# Mutating a nanobody against a VapC toxin

The starting design is a nanobody (VHH) that sets all three CDR loops against a largely helical surface of its target, a VapC family toxin from a Sphingomonas type II toxin-antitoxin system. All structures and outcomes here are computed predictions, with nothing measured at the bench.

Target: MIRALDTNILLRLLTGDDADQARVARSIIDEDFIVTATVFIETAWVLRSRYGWNRTKLAQGLRMVIDLPHAVSVPDHAAWAIDRLEAGADFADMMHIATAAGATRFATFDQGVAKKAGAAAPLSIETLA

Starting nanobody: QVQLVESGGGLVQAGGSLRLSCAASGSVSSLFAMGWYRQAPGKERELVAAIEVLIGDTYYADSVKGRFTISRDNAKNTVYLQMNSLKPEDTAVYYCAAGEGNDEPDYWGQGTQVTVSS

The two are predicted to dock like this:
């Protein structure tokens, strides 16, 4: 059996703000699970906006999740996107780039996206006028 | 149930160093965080340093930042407090503590005396 995890399971695991649910979350990650890109984006946003986490702690927490032994599926290029988040990039933008399988370019009106994605971006960035 | 056993306390001259150890046993997989509190005579117990078990993020009281370092050996379920540049004001009973959540500790050690002489 493989579970897909809801954002709140990751929040309990990472914050410990409910001891009983955190204990359950710790047992859940001992069995095979997946985390989708939308859950990663939401988790990052909630940790930053509701819990006041800085970029360093946020990157540490997200890296820990993708490195868990029973994480059998995480978003493509999630490690790259987390590195960019720590360096100052918007995490949602990086995750959009990371998961654009089948595209040859990522198009944006935002001139800052190419700079924030950096030279190791998994997809060419096209900045439109 | 979690049991915490401290060691490494003692008498040291000002400017010296000590390393405290705290070994956790029992239901250690339930722990969210471990840390150190201290209590001087006539004073309230205060948080000195803490470390989150899973993420490894650390916290320090302002009075010890730059002088004390908390660390954890994952394989041994042991936390350490390296105390450098000790001052007479650091004299206290030091308690290892652990919690299953991010709130008040659930488990306490017996305490170890640290005495810093001038």
């Amino acid at each position: 059996m493989i579970r897909a995890l809801d954002t709140n399971i990751l929040l309990r695991l990472l914050t410990g703000d409910d001891a009983d649910q955190a204990r359950v979350a710790r047992s859940i990650i001992d069995e095979d699970f997946i985390v989708t890109a939308t859950v990663f984006i939401e988790t990052a946003w909630v940790l930053r906006s509701r819990y006041g986490w800085n970029r360093t702690k946020l990157a540490q927490g997200l890296r820990m999740v993708i490195d868990l032994p029973h994480a059998v599926s995480v978003p493509d290029h999630a490690a790259w996107a987390i590195d960019r988040l720590e360096a100052g990039a918007d995490f949602a933008d990086m995750m959009h780039i990371a998961t654009a399988a089948g595209a040859t370019r990522f198009a944006t009106f935002d001139q800052g996206v190419a700079k924030k994605a950096g030279a190791a971006a998994p997809l060419s960035i096209e900045t439109l006028a | 149930q979690v049991q915490l056993v401290e060691s490494g306390g003692g008498l040291v001259q000002a400017g010296g160093s000590l390393r405290l150890s705290c070994a956790a046993s029992g239901s250690v997989s339930s722990l969210f965080a471990m840390g150190w509190y201290r209590q001087a005579p006539g004073k309230e117990r205060e948080l000195v340093a803490a470390i989150e078990v899973l993420i490894g993020d650390t916290y320090y009281a302002d009075s010890v930042k730059g002088r004390f370092t908390i660390s954890r050996d994952n394989a041994k379920n042991t936390v350490y407090l390296q105390m450098n540049s000790l001052k007479p004001e650091d004299t206290a009973v030091y308690y290892c503590a652990a919690g299953e959540g991010n709130d008040e500790p659930d488990y306490w050690g017996q305490g170890t005396q640290v005495t810093v002489s001038s």

Numbering runs sequentially along each chain, not by an antibody scheme, and residues are the binder's unless assigned to the target.

In CDR1, the Ser30 backbone hydrogen-bonds to target Arg26, and Phe32 rests on target Thr15 and Gly16. In CDR2, Leu54 and Ile55 supply nonpolar contacts, while Glu52 and Asp57 form salt bridges with target Lys57. In CDR3, Glu100 pairs with target Arg23, and Asn102 lies along target Thr15 to Asp17.

## 1. S29T/D57Y

Ser29 grazes target Arg26, and Asp57 pairs with target Lys57. The variant brings a large predicted gain and becomes the current lead. The Thr29 backbone bonds to target Arg26, and Tyr57 lies against target Lys57 and Gln60. Broad aromatic packing may outweigh the lost salt bridge, though neither mutation is tested alone.

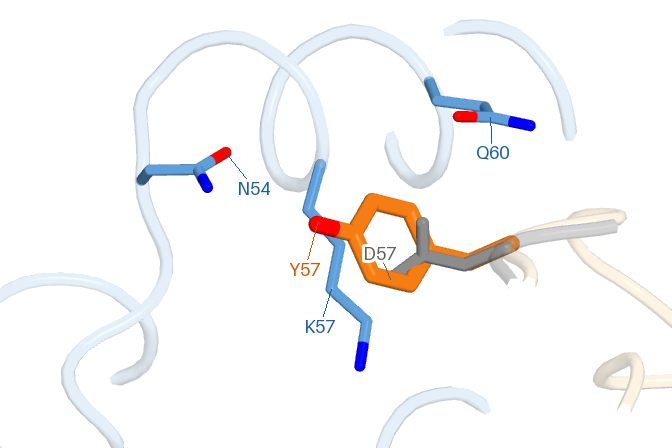
D57Y beside target Asn54, Lys57 and Gln60, with the old side chain gray, the new one orange and target residues blue. The close-ups each come from a single predicted structure, whose polar contacts are dashed; only those that persist from model to model count as bonds in the text.

## 2. L54V

Leu54 nestles against target Leu13 and Met64. The mutation is predicted to be very harmful, and the lead stands. No reliable pose emerges, perhaps because the shorter, beta-branched valine cannot reach this hydrophobic patch.

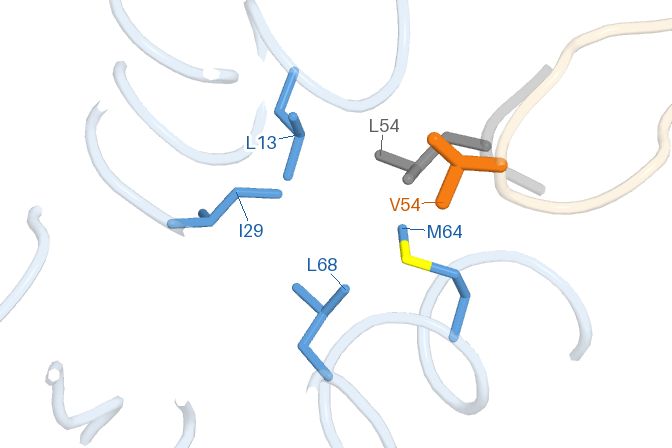
L54V laid onto the lead's pose, near target Leu13, Ile29, Met64 and Leu68.

## 3. I55A/E100Q

Ile55 contacts target Trp53, Lys57, Gly61 and Met64, while Glu100 now only skims target Ala19, Arg23 and Arg26. This variant is far inferior by the score. Ala55 retains just a backbone bond to target Gln60, Gln100 makes little contact, and Ser30 and Glu52 lose their links to target Arg26 and Lys57, respectively. Reduced packing and lost charge may both contribute.

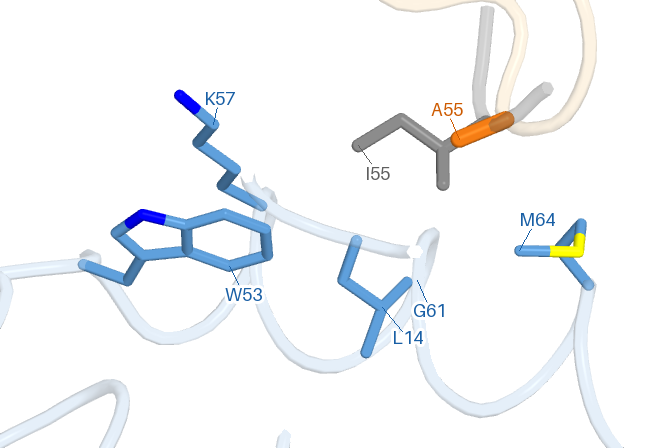
I55A among target Leu14, Trp53, Lys57, Gly61 and Met64.

## 4. I55A/G99A

The same trimming of Ile55 accompanies a mutation at Gly99, which has no stable target contact. The result is a predicted loss. Ala99 also makes no lasting contact. Tyr57 gains contacts with target Trp53, Lys57 and Gly61, apparently too little to offset the missing isoleucine packing and the lost bonds from Glu52 and Tyr59 to target Lys57.

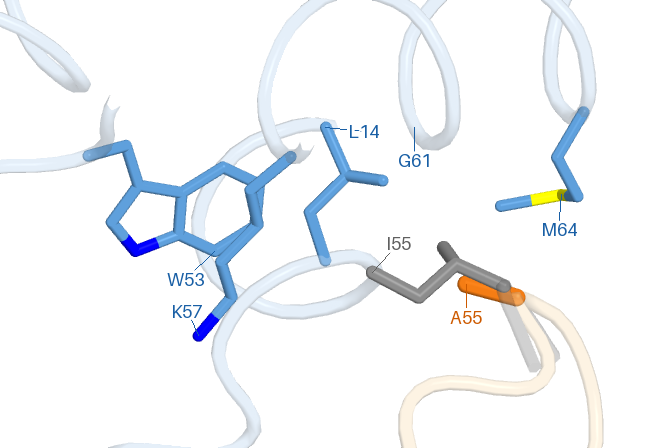
I55A facing target Trp53, Lys57, Gly61 and Met64.

## 5. I55A

Here only Ile55, which leans on the helix carrying target Lys57, changes. Alanine is predicted to be harmful, probably because a methyl group covers less surface. The loss is smaller than in variant 3, suggesting that E100Q carries its own cost there.

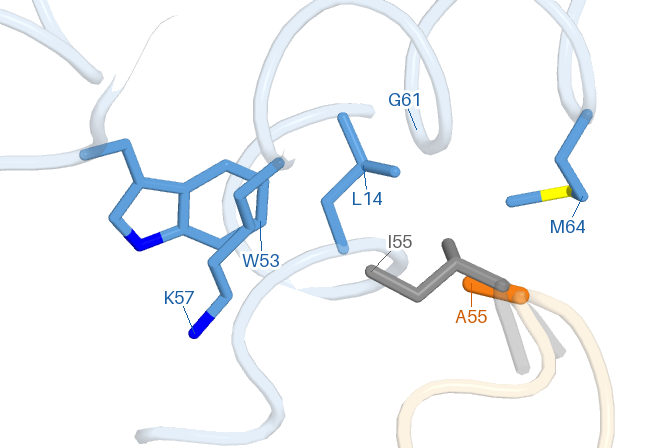
I55A with target Leu14, Trp53 and Met64 nearby.

## 6. L31Y/I55A/G99A

A mutation at Leu31, which brushes target Arg26, joins the pair from variant 4. The combination is superior by the score, and all three mutations enter the current lead. Thr29 gains a hydrogen bond to target Asp30, and Tyr57 engages target Trp53 and the backbone of target Lys57. Only L31Y separates this from variant 4, so it makes the difference in this background. Yet Tyr31 hardly touches the target, and its contacts do not explain why.

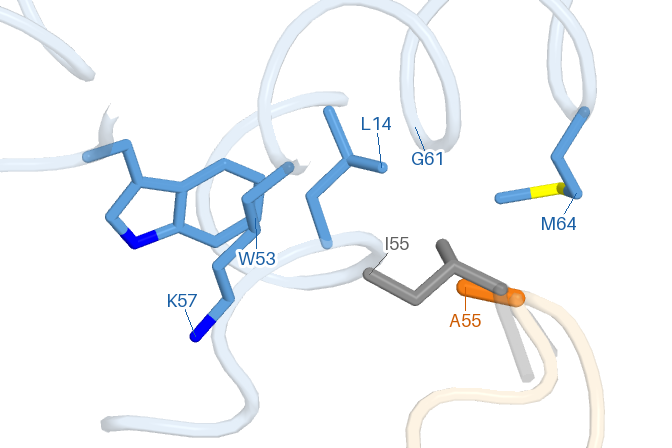
I55A next to target Trp53, Lys57 and Met64.

## 7. Y31D/Y57L/Y59N

Tyr31 and Tyr59 lightly touch target Arg26 and Lys57, respectively. Tyr57 covers target Trp53, Lys57 and Gln60 and bonds to the target backbone at Lys57 and Gly61. Replacing all three causes a large predicted loss, with no dependable pose. Leucine lacks tyrosine's ring and hydroxyl, one plausible cause among several.

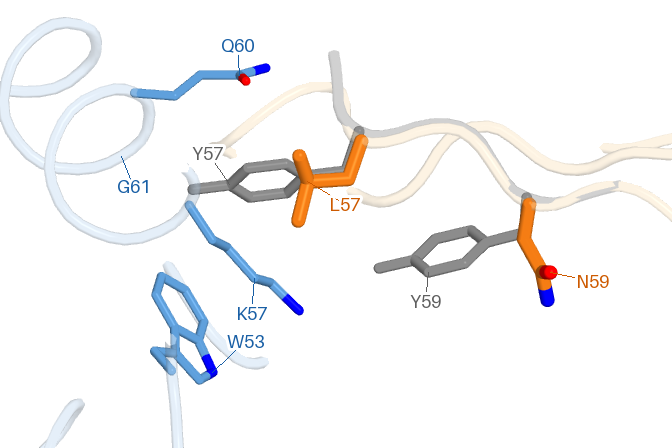
Y57L/Y59N overlaid on the lead's pose, with target Trp53, Lys57, Gln60 and Gly61.

## 8. S30T/E52Y/N102F

Ser30 bonds through its backbone to target Arg26, Glu52 grazes target Leu14, and Asn102 hydrogen-bonds to the target backbone at Thr15 and Gly16. By the score, the variant is far inferior. The pose shifts: Tyr52 meets target Met64, Phe102 settles by target Trp53 and Met64, and Thr29 loses its bonds to target Arg26 and Asp30. The new packing seems to come at the expense of polar anchors.

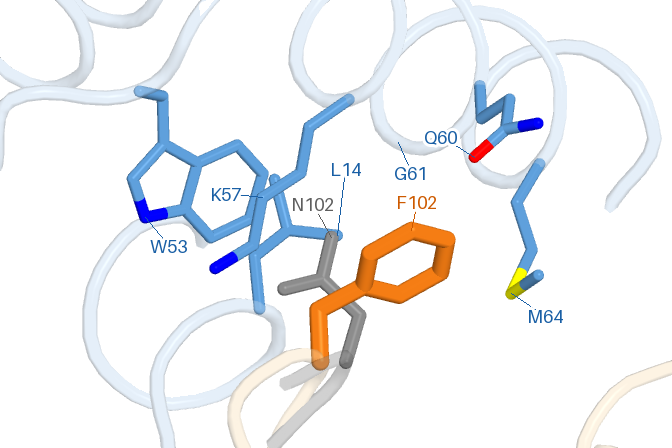
N102F near target Leu14, Trp53 and Met64, with the old binder laid onto the new pose.

## 9. Y31F/F32P/N102H

Tyr31 skims target Arg26, Phe32 covers target Leu14 to Gly16, and Asn102 bonds to that stretch's backbone. Together the mutations are predicted to be very harmful. The binder cannot be placed with confidence; proline may distort CDR1, and histidine may not reproduce asparagine's bonding geometry.

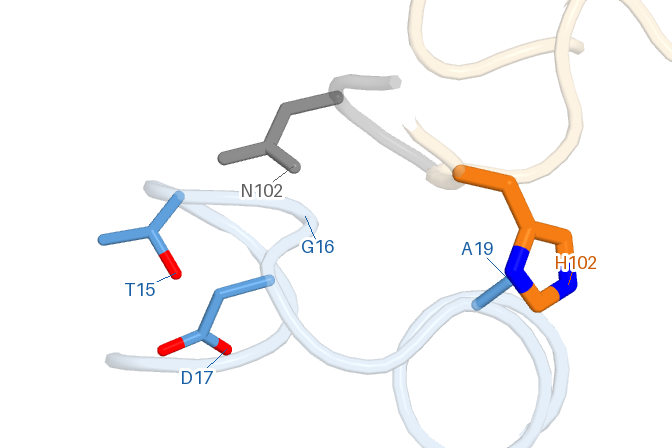
N102H superimposed on the lead's pose, beside target Thr15, Gly16 and Asp17.

## 10. T29Y

Thr29 hydrogen-bonds to target Asp30 and, through its backbone, to target Arg26. Tyrosine is predicted to be helpful, and this variant becomes the current lead. Tyr29 keeps the backbone bond and spreads across target Arg26, Ile29 and Asp30. Covering this helical face likely repays the lost side-chain bond.

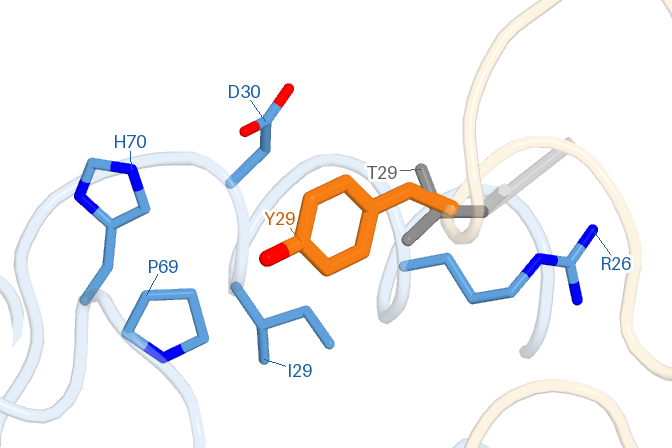
T29Y beside target Arg26, Ile29, Asp30, Pro69 and His70.

## 11. Y29S/S30R/Y57L

Tyr29 and Ser30 hold target Arg26, while Tyr57 sits against target Trp53, Lys57 and Gln60. A large predicted loss follows, and the pose is uncertain. Two packing rings are gone, and Arg30 may also be repelled by nearby target arginines.

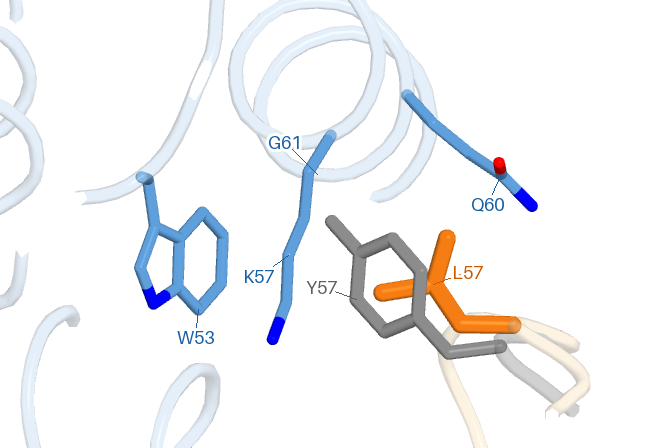
Y57L near target Trp53, Lys57, Gln60 and Gly61.

## 12. E100Y

In the current lead, Glu100 bonds through its backbone to target Arg26. The variant is far inferior by the score and has no trustworthy pose. A backbone contact alone does not explain this. Since glutamine also appears costly here, negative charge near target Arg23 and Arg26 may matter.

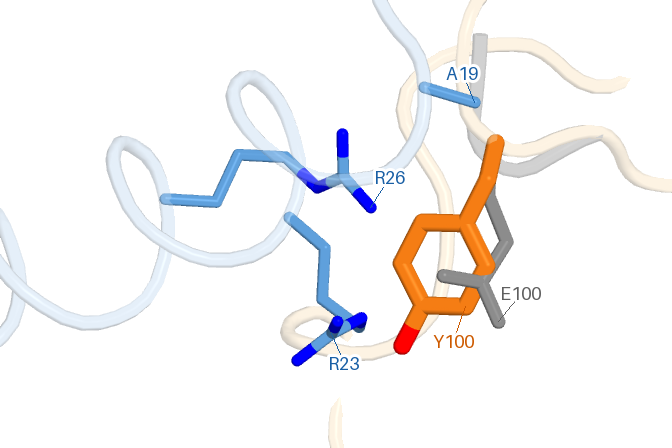
E100Y placed on the lead's pose, with target Ala19, Arg23 and Arg26.

## 13. Y29E/Y57G

Tyr29 rests on the helix bearing target Arg26, and Tyr57 on the one bearing target Lys57. The pair of mutations is predicted to be very harmful, leaving the pose unresolved. Glycine offers no side chain for packing, and Glu29 may be repelled by target Asp30.

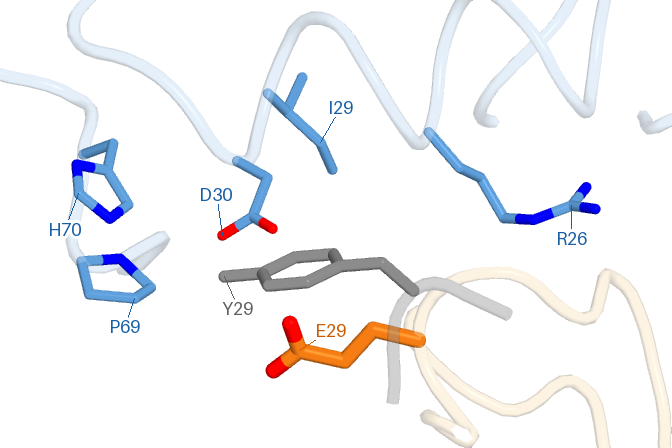
Y29E laid onto the lead's pose, near target Arg26, Ile29 and Asp30.

## 14. Y29S/Y31L/Y57S

Tyr29 and Tyr57 cover their target helices, while Tyr31 only brushes target Arg26. The predicted loss is large, with no convincing pose. Serine retains a hydroxyl but not tyrosine's reach or surface, and undoing L31Y may add to the cost.

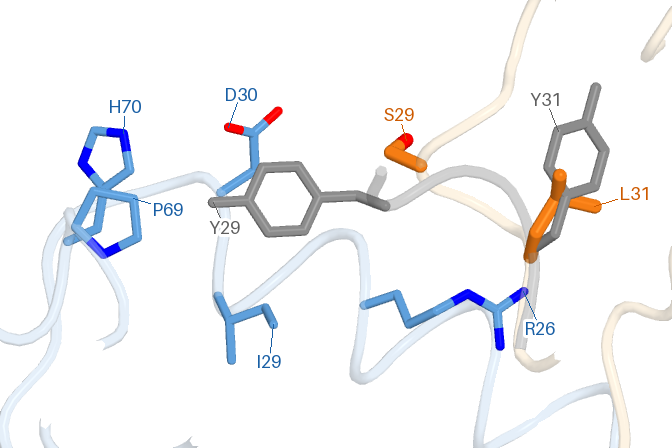
Y29S/Y31L overlaid on the lead's pose, beside target Arg26, Ile29 and Asp30.

## 15. S30D/G101R

The Ser30 backbone bonds to target Arg26, and Gly101 lightly touches target Gly16 and Ala19. This variant proves far inferior by the score. Its placement is unreliable; arginine may crowd the target or restrict CDR3, but its effect cannot be separated from that of Asp30.

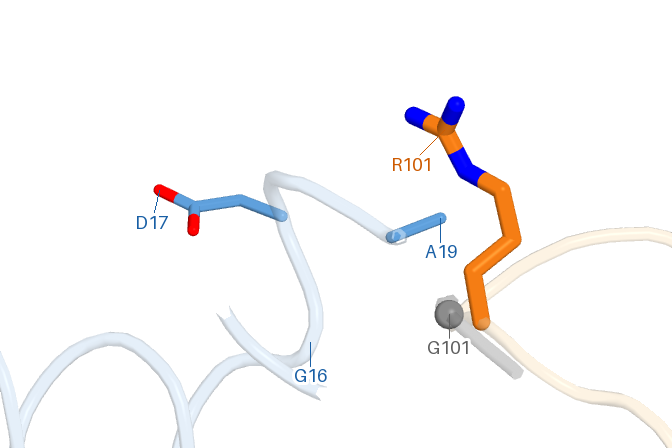
G101R near target Gly16, Asp17 and Ala19.

## 16. Y29S/Y59F

Tyr29 spans target Arg26, Ile29 and Asp30, and Tyr59 grazes target Lys57. The outcome is a predicted loss. Ser29 holds only target Arg26, and Phe59 has no stable contact. Reduced coverage at position 29 is a likely cause, though Y59F may contribute.

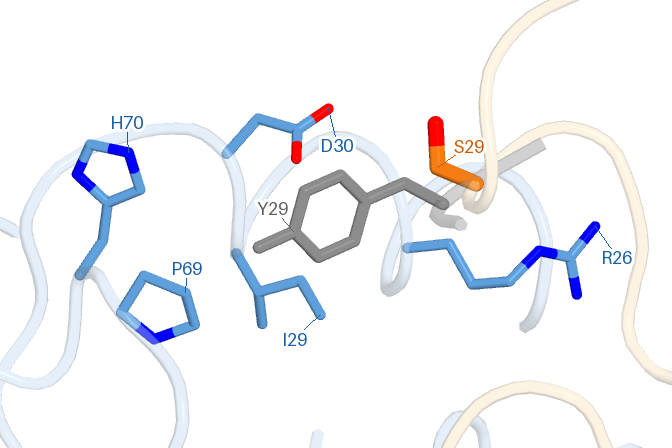
Y29S beside target Arg26, Ile29 and Asp30.

## What the predictions favor

Variant 10 is the best overall. It carries S29Y/L31Y/I55A/D57Y/G99A, is far superior to the start by the score, and has a confidently predicted interface.

Final nanobody: QVQLVESGGGLVQAGGSLRLSCAASGSVYSYFAMGWYRQAPGKERELVAAIEVLAGYTYYADSVKGRFTISRDNAKNTVYLQMNSLKPEDTAVYYCAAAEGNDEPDYWGQGTQVTVSS

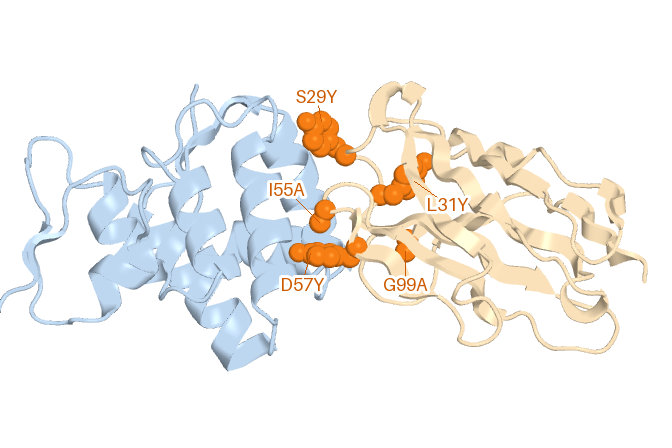
The final complex, with the target pale blue, the binder pale orange and side chains that differ from the start as orange spheres.

The predictions favor a tyrosine on each of two target helices: Tyr29 over target Arg26, Ile29 and Asp30, and Tyr57 around target Lys57 and Gln60, where it also bonds to the backbone. They favor leucine's nonpolar reach at position 54 toward target Met64, and an acidic residue at 100 near the target arginines. Aromatic Phe32 and the Asn102 amide hold target Thr15 and Gly16, though neither is tested alone. Positions 30 and 55 contribute backbone bonds. Tyr31 helps in the Ala55/Ala99 background despite little contact, whereas I55A alone is a predicted loss.

The clearest things to avoid are valine at 54 and tyrosine at 100. The predictions also disfavor combinations that strip the rings from 29 or 57, put proline at 32, or place bulky residues at 101 or 102.